# Design review: a minibinder against a DUF7054 domain-containing protein

The target was a DUF7054 domain-containing protein from the NPAAA clade.

Target sequence: MGGTVSTPQTDKFPLDTTESNDSLLRPSKLLLNVSIENTLGAIQVLMLPEDTVGQLVKVALMTYDKEKRRPLLKDTDPNRYQLHYSPFTLESLKVSEKLKNLGSRNFFLCSKPSSI

Starting binder sequence: SRAMRRSLRRIERAMEREARRRGLLSGELAAKAREIVSRFHEVMEQQRRLLEAAGASEEERRRVFQRRFDDAVAVLEALLQ

The predicted pose of the binder on its target:
């Protein structure tokens, strides 16, 4: 009895084809604008909704450097910076807060107050 | 620019009056508004120096001012809610 053999197996097809594609086809990433204190303009970064404020600070500083922006920052250590909704919002955002919870796509990055 | 600065001062004074109407002495709402307006002036002076050093066009200067002004107004408006 002749059986037809042939099916090449596409492994992981359920996870690879359905869930991944659906996530990739939907706007699951956030396009955020970050202005940095003492600099002109804003940088644009792509982040995941589950990323934290701390991760955004790191990516913003790296992106500023990668884009060869001027003026050069006095300090590039992410721990020396804090994030706000704008230059005029007095409270900083919690480092561990997730970006999806913030309800904004515009942010302001500045130096933390000096400590002695 | 000058017109926008005058607009911010008017907003600051309106917020002081609103704070008094709500029974807040000359109080925390008005103090926050004054701080925001003061911060706006500081930020704009800083940006002016950077724009001058970069040789920025009038269009670039206007965009920067407008963006920062809109940010400051949004924060001031949020205080009234």
């Amino acid at each position: 009895m002749g059986g037809t053999v042939s099916t090449p197996q596409t492994d992981k097809f359920p996870l690879d084809t359905t869930e991944s594609n659906d996530s990739l086809l939907r706007p699951s990433k956030l396009l955020l604008n970050v202005s940095i204190e003492n600099t002109l303009g804003a940088i644009q970064v792509l982040m995941l909704p589950e990323d934290t404020v701390g991760q955004l600070v790191k990516v913003a500083l790296m992106t500023y450097d990668k884009e060869k922006r001027r003026p050069l920052l006095k300090d590039t250590d992410p721990n020396r910076y804090q994030l706000h909704y704008s230059p005029f919002t007095l409270e900083s955002l919690k480092v561990s807060e997730k970006l999806k919870n913030l309800g904004s796509r515009n942010f302001f990055l500045c130096s933390k107050p000096s400590s002695i | 620019s000058r017109a926008m600065r005058r607009s911010l001062r008017r907003i600051e004074r309106a917020m002081e009056r609103e704070a008094r109407r709500r029974g807040l002495l000359s109080g925390e709402l008005a103090a926050k508004a004054r701080e925001i307006v003061s911060r706006f002036h500081e930020v704009m002076e800083q940006q002016r120096r950077l724009l001058e050093a970069a040789g920025a066009s009038e269009e670039e200067r206007r965009r920067v001012f407008q963006r920062r002004f809109d940010d400051a107004v949004a924060v001031l408006e949020a205080l009234l809610q």

Every structure and outcome here reflects a computed view of the interface, not a laboratory measurement.

## 1. R67I and A72G

Computationally, the mutant carrying R67I and A72G bound very unfavorably compared with the starting design, which remained the running best. In binder helix 3, Arg67 had made no steady target contact, while Ala72 had rested against target Phe88. The mutant could not be placed reliably. Glycine may have removed packing and loosened the helix, but neither substitution was tested alone.

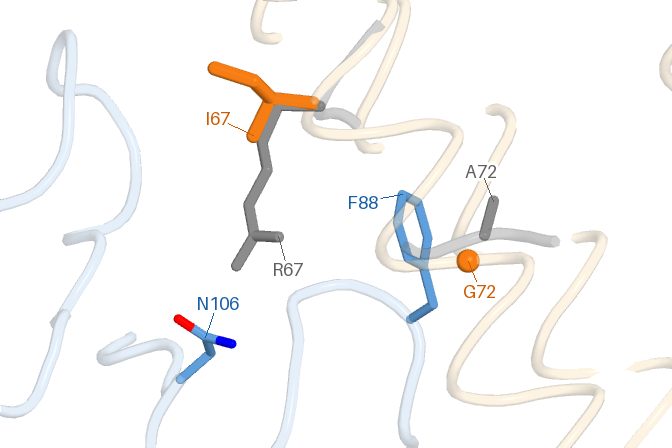
A72G and R67I near target Phe88 and Asn106, with old side chains gray, new ones orange and target residues blue. The close-ups each come from a single predicted structure, whose polar contacts are dashed; the discussion ignores those that don't recur across predictions.

## 2. A3F and R68W

On this prediction, A3F with R68W made binding stronger, and the mutant became the running best. Position 3, in helix 1, had no steady target contact before or after. In helix 3, Arg68 had touched target Pro87, whereas Trp68 also reached Ser35 and Phe88, and binder Val43 gained contact with Pro87. The broad indole plausibly suited the proline and phenyl rings.

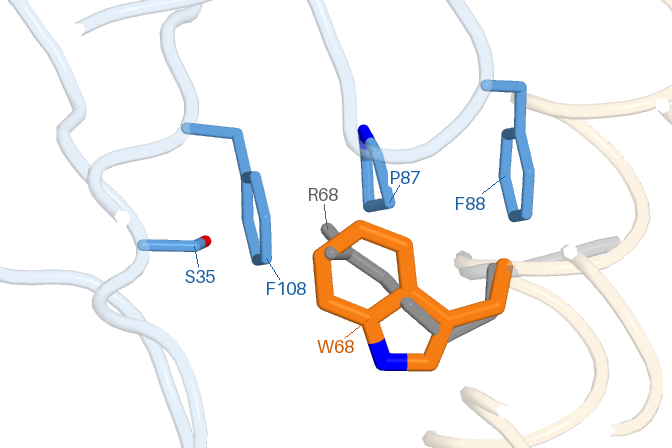
R68W beside target Ser35, Pro87, Phe88 and Phe108.

## 3. F3A and A19L

The predicted verdict on F3A with A19L was an equivalent binder, so neither was kept. These helix 1 positions did not engage the target in either design. Losing Phe3 without evident cost suggested that Trp68 had driven the preceding gain, although Leu19 could have masked a loss.

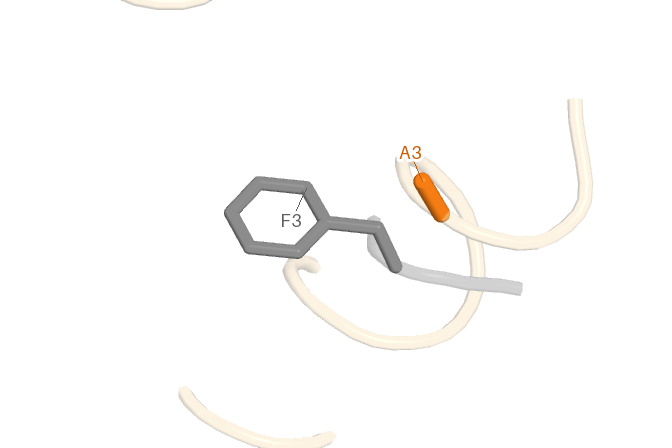
F3A, with the old binder laid onto the new pose and no target residue close enough to draw.

## 4. D71L

D71L was annotated as affinity-reducing in the prediction and was dropped. Asp71, in helix 3, had lain against target Phe88; leucine kept that contact and added target Ser86. A nonpolar side chain looked reasonable beside an aromatic ring, and the contacts did not explain the decline.

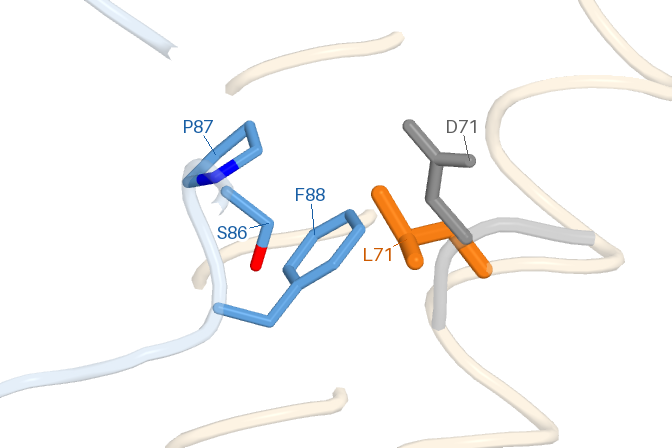
D71L beside target Ser86, Pro87 and Phe88.

## 5. R39S and F40W

As I read the prediction, R39S with F40W was a large loss for binding, and both were discarded. In helix 2, Arg39 had hydrogen-bonded to the backbone of target Pro87 and, like Phe40, leaned on target Phe88. No dependable binding mode emerged for the mutant. Serine was probably too short for that bond, and tryptophan may have crowded the site.

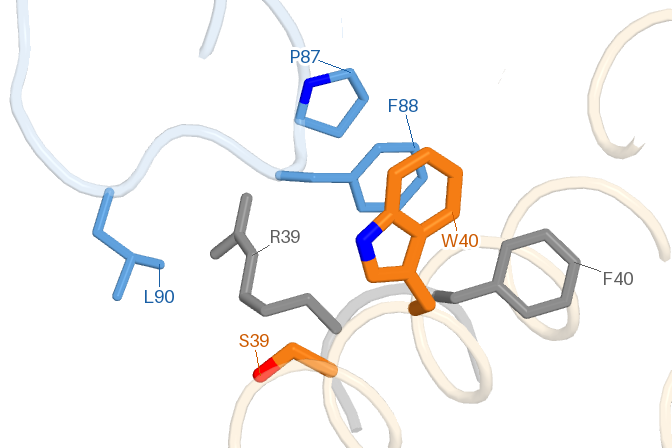
R39S and F40W laid onto the earlier design's pose, near target Pro87, Phe88 and Leu90.

## 6. R22L and W68E

Predicted binding by the mutant with R22L and W68E resembled that of the running best, which stayed unchanged. Position 22, in helix 1, remained outside the interface. Glu68 lost tryptophan's contact with target Ser35 and only grazed Pro87 and Phe88, while binder Val43 lost Pro87. New packing may have compensated: binder Lys32 and Ile36 met target Leu90, and binder Val75 met target Thr89.

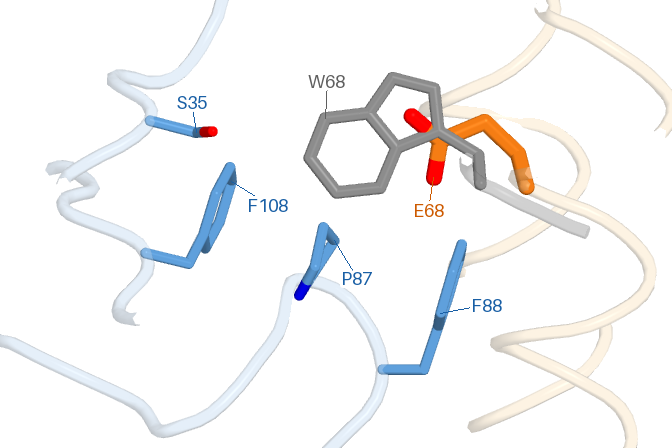
W68E beside target Ser35, Pro87, Phe88 and Phe108.

## 7. L51I

Computationally, the L51I mutant bound far less favorably than the running best and was rejected. Leu51, in helix 2, had packed against target Leu40, which isoleucine scarcely reached. Since both side chains are equally large and nonpolar, the position of the branch appeared to matter.

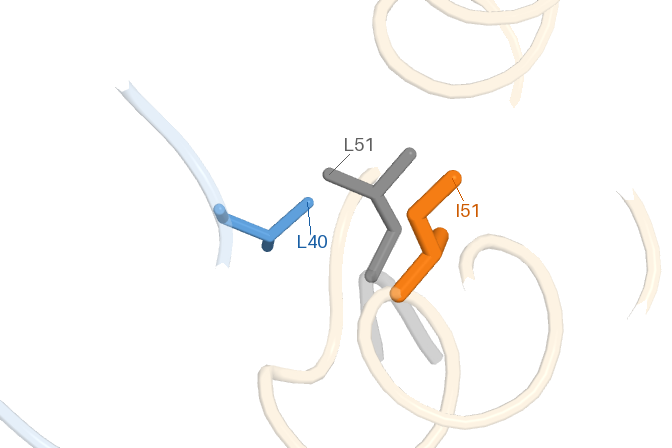
L51I beside target Leu40.

## 8. Q47V

On this prediction, Q47V made binding much weaker, so Gln47 stayed. This helix 2 glutamine had hydrogen-bonded to the backbone of target Thr39, whereas valine merely brushed target Leu40. Binder Ile36 and Val75 gained contacts with target Leu90 and Thr89, respectively, and binder Trp68 lost target Ser35. The likeliest cost was the hydrogen bond, which valine's side chain cannot form.

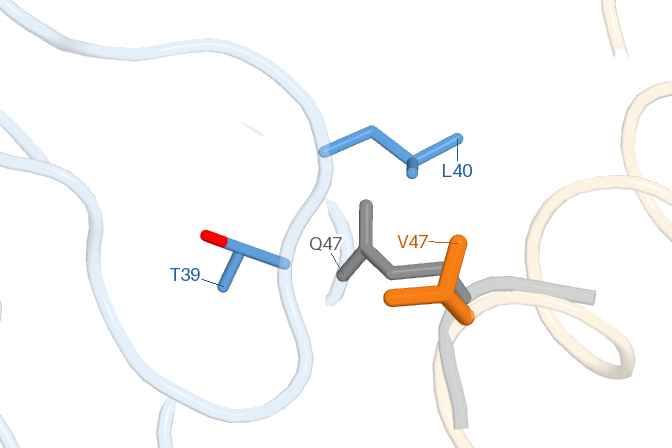
Q47V beside target Thr39 and Leu40.

## 9. W68H

The computed verdict on W68H was an improved binder, which became the running best. Histidine retained contact with target Phe88 but gave up Ser35 and Pro87, while binder Lys32 and Ile36 settled against target Leu90. The smaller ring may have let helix 2 sit more favorably, though the same Leu90 contacts had appeared in mutant 6 without a gain.

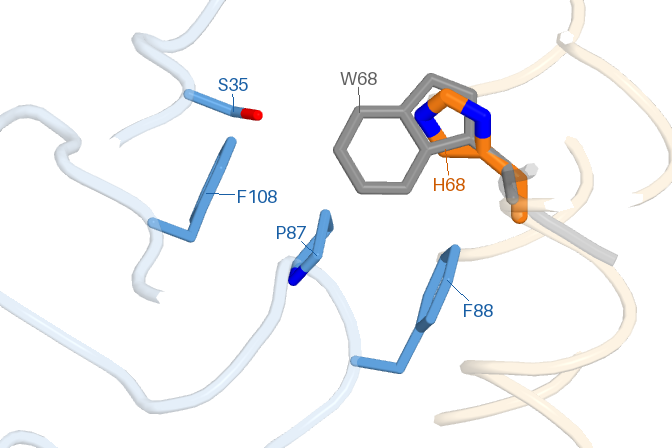
W68H beside target Ser35, Pro87, Phe88 and Phe108.

## 10. D71A

The prediction marked D71A as affinity-neutral, and it was not carried forward. Alanine touched target Phe88 as aspartate had, suggesting that the charge at this helix 3 position was dispensable.

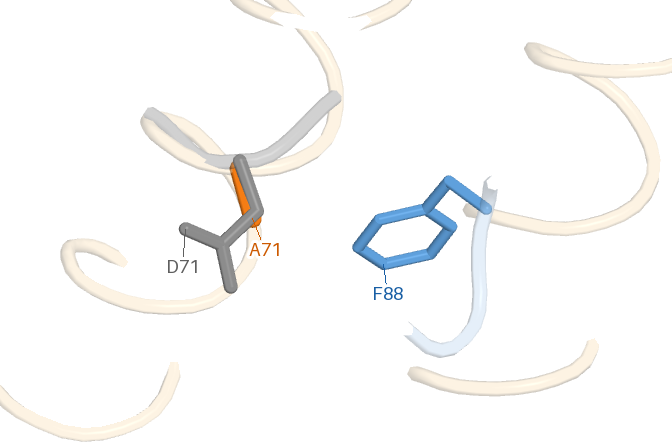
D71A near target Phe88, with the old binder laid onto the new pose.

## 11. F40R

The way I saw it, F40R was a large predicted loss for binding, and Phe40 was retained. Its ring had met target Phe88 from helix 2, and with arginine there the binder found no convincing placement. A flexible, charged side chain probably could not replace this aromatic packing.

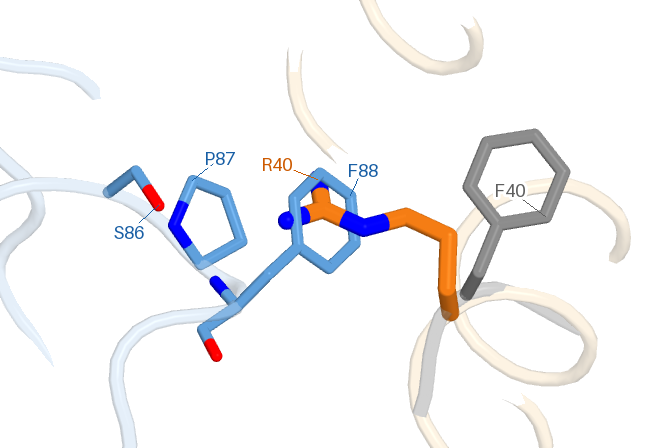
F40R laid onto the earlier design's pose, near target Ser86, Pro87 and Phe88.

## 12. E35I and D71F

Modelled binding by the mutant with E35I and D71F trailed far behind that of the running best, and both were dropped. Position 35, in helix 2, still touched target Leu90, and position 71 still touched target Phe88, so the contacts offered no explanation. Phenylalanine's bulk or the loss of glutamate could have contributed.

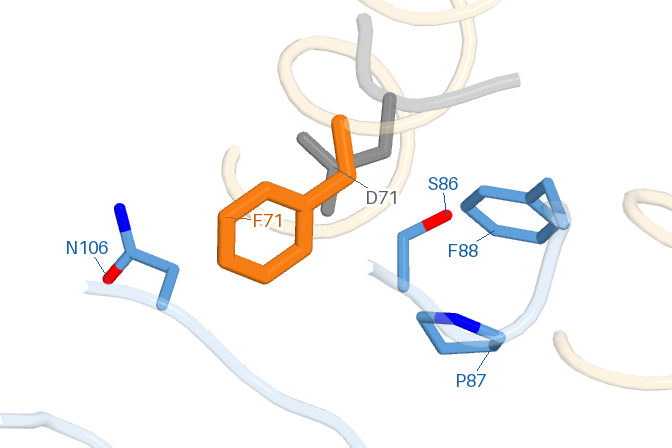
D71F near target Ser86, Pro87, Phe88 and Asn106.

## 13. H68Y

Computationally, the H68Y mutant bound comparably to the running best, so His68 stayed. Tyrosine kept the contact with target Phe88 and added Pro87. As with tryptophan, reaching more of the target brought no evident advantage over histidine.

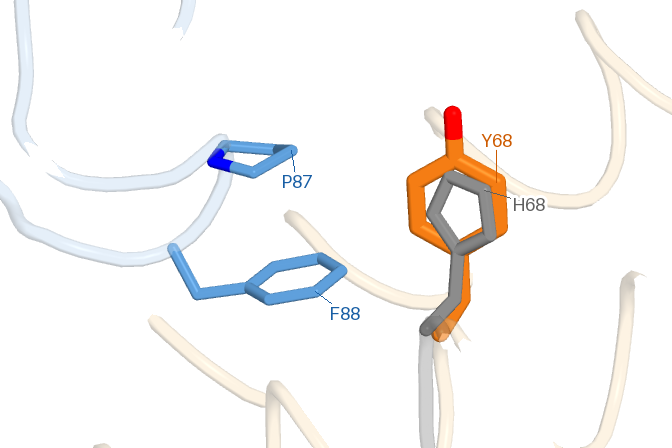
H68Y beside target Pro87 and Phe88.

## 14. H68E

H68E was predicted to make binding weaker and was set aside. Glutamate still touched target Phe88, and binder Arg39 gained contact with target Leu90. A carboxylate was presumably a poorer partner for the phenyl ring than histidine. This agreed with mutant 6, which carried Glu68 and only matched the Trp68 design.

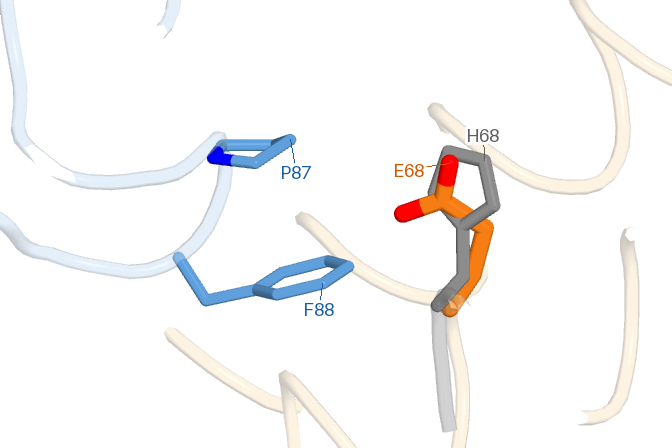
H68E beside target Pro87 and Phe88.

## 15. R39M and L50K

For R39M with L50K, the predicted verdict was a severely impaired binder, and neither was kept. In helix 2, Arg39 had bonded to the backbone of target Pro87, while Leu50 had nestled among target Asn38, Thr39, Leu40 and Pro71. The mutant's position on the target was unresolved. Methionine cannot donate that hydrogen bond, and lysine brought charge to a packing site; either could have been responsible.

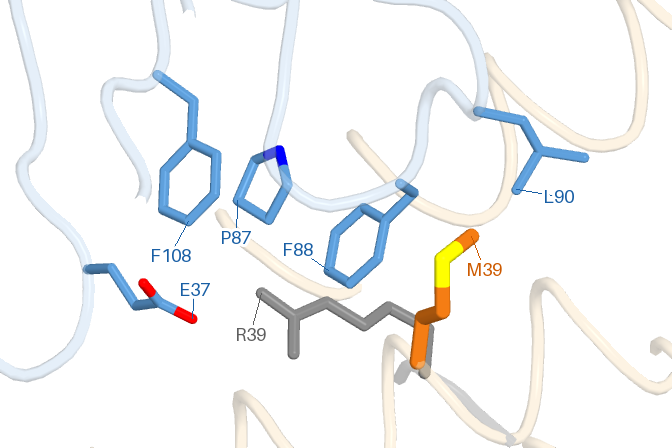
R39M laid onto the earlier design's pose, near target Glu37, Pro87, Phe88, Leu90 and Phe108.

## 16. D71L and V75A

D71L with V75A was annotated as affinity-enhancing in the prediction, and the mutant became the running best. In helix 3, Leu71 added target Ser86 to the existing Phe88 contact, while Ala75 kept Phe88 but lost valine's contact with target Thr89. D71L alone had fared worse, so shrinking its neighbor one turn away may have made room for leucine. However, V75A was never isolated, and position 68 had also changed since mutant 4.

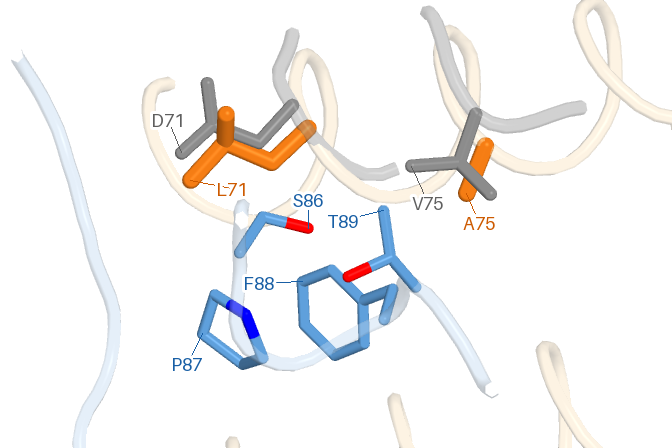
V75A and D71L beside target Ser86, Pro87, Phe88 and Thr89.

## 17. H41K and E77R

I read H41K with E77R as a non-event for predicted binding, and the running best stood. Neither position 41 in helix 2 nor position 77 in helix 3 steadily contacted the target before or after, which probably explained their tolerance of positive charge.

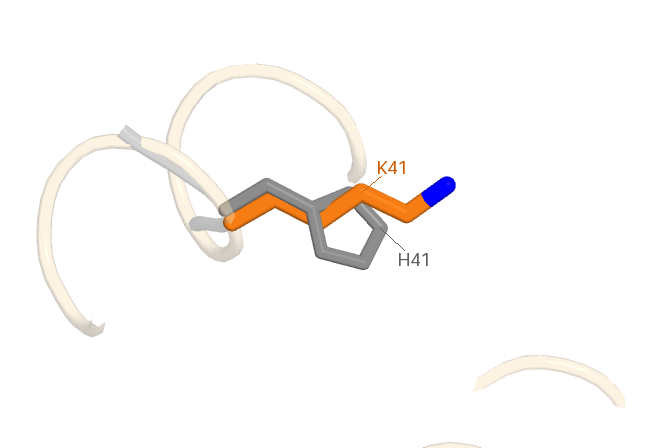
H41K, with no target residue close enough to draw.

## 18. S7L and A19L

Predicted binding by the mutant with S7L and A19L surpassed that of the running best, and both were adopted. Neither helix 1 position engaged the target before or after, although binder Arg39 regained target Phe88 and binder Leu71 lost target Ser86. Leucine favors helices and may have steadied the fold, but the contacts gave no clear cause. A19L had appeared in a neutral pair earlier, which hinted at a role for S7L without establishing it.

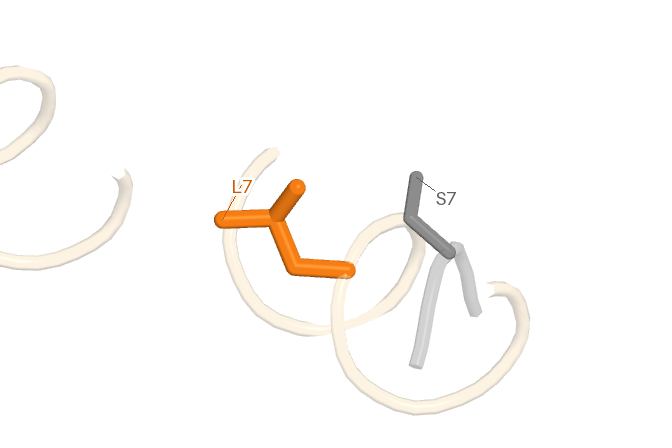
S7L, with the old binder laid onto the new pose and no target residue close enough to draw.

## 19. L50I

Computationally, the L50I mutant bound very unfavorably compared with the running best and was rejected. Isoleucine kept this helix 2 position against target Asn38, Thr39 and Leu40 but lost Pro71. As at position 51, branching nearer the backbone apparently spoiled the fit.

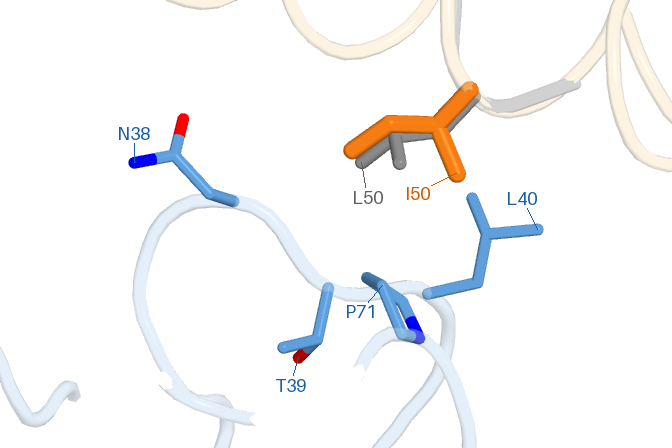
L50I beside target Asn38, Thr39, Leu40 and Pro71.

## The final design

Mutant 18 was the overall best, carrying A3F, S7L, A19L, R68H, D71L and V75A relative to the start. Its predicted binding was far better than the starting design's, and its interface was modelled with confidence.

Final binder sequence: SRFMRRLLRRIERAMERELRRRGLLSGELAAKAREIVSRFHEVMEQQRRLLEAAGASEEERRRVFQRHFDLAVAALEALLQ

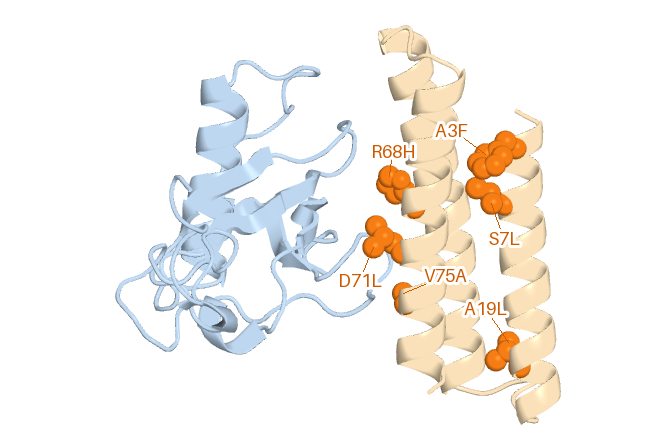
The final complex, with the target pale blue, the binder pale orange and side chains that differ from the start as orange spheres.

## What this target wants from a binder

The predictions favored a close, largely nonpolar enclosure for target Phe88, formed by binder Arg39, Phe40 and Val43 in helix 2 and His68, Leu71, Ala72 and Ala75 in helix 3. Position 68 did best with histidine or tyrosine, and leucine at 71 was favored only in designs with Ala75 and His68. Nearby, binder Lys32, Glu35 and Ile36 covered target Leu90.

Around target Leu40, the predictions favored leucine specifically at binder positions 50 and 51. They also favored long hydrogen-bonding side chains facing the loops: binder Gln47 reached the backbone of target Thr39, and binder Arg39 reached that of target Pro87 while forming a salt bridge with target Glu37. The case for Arg39 was less direct, since it was never substituted alone.

The predictions argued against isoleucine at binder position 50 or 51, valine at 47, arginine at 40 and glutamate in place of His68. Gly72, Trp40, Phe71, Ile35 and Lys50 were suspect too, though each appeared only in a double mutant. Overall, they favored preserving the backbone hydrogen bonds and matching side-chain shape over simply adding contacts.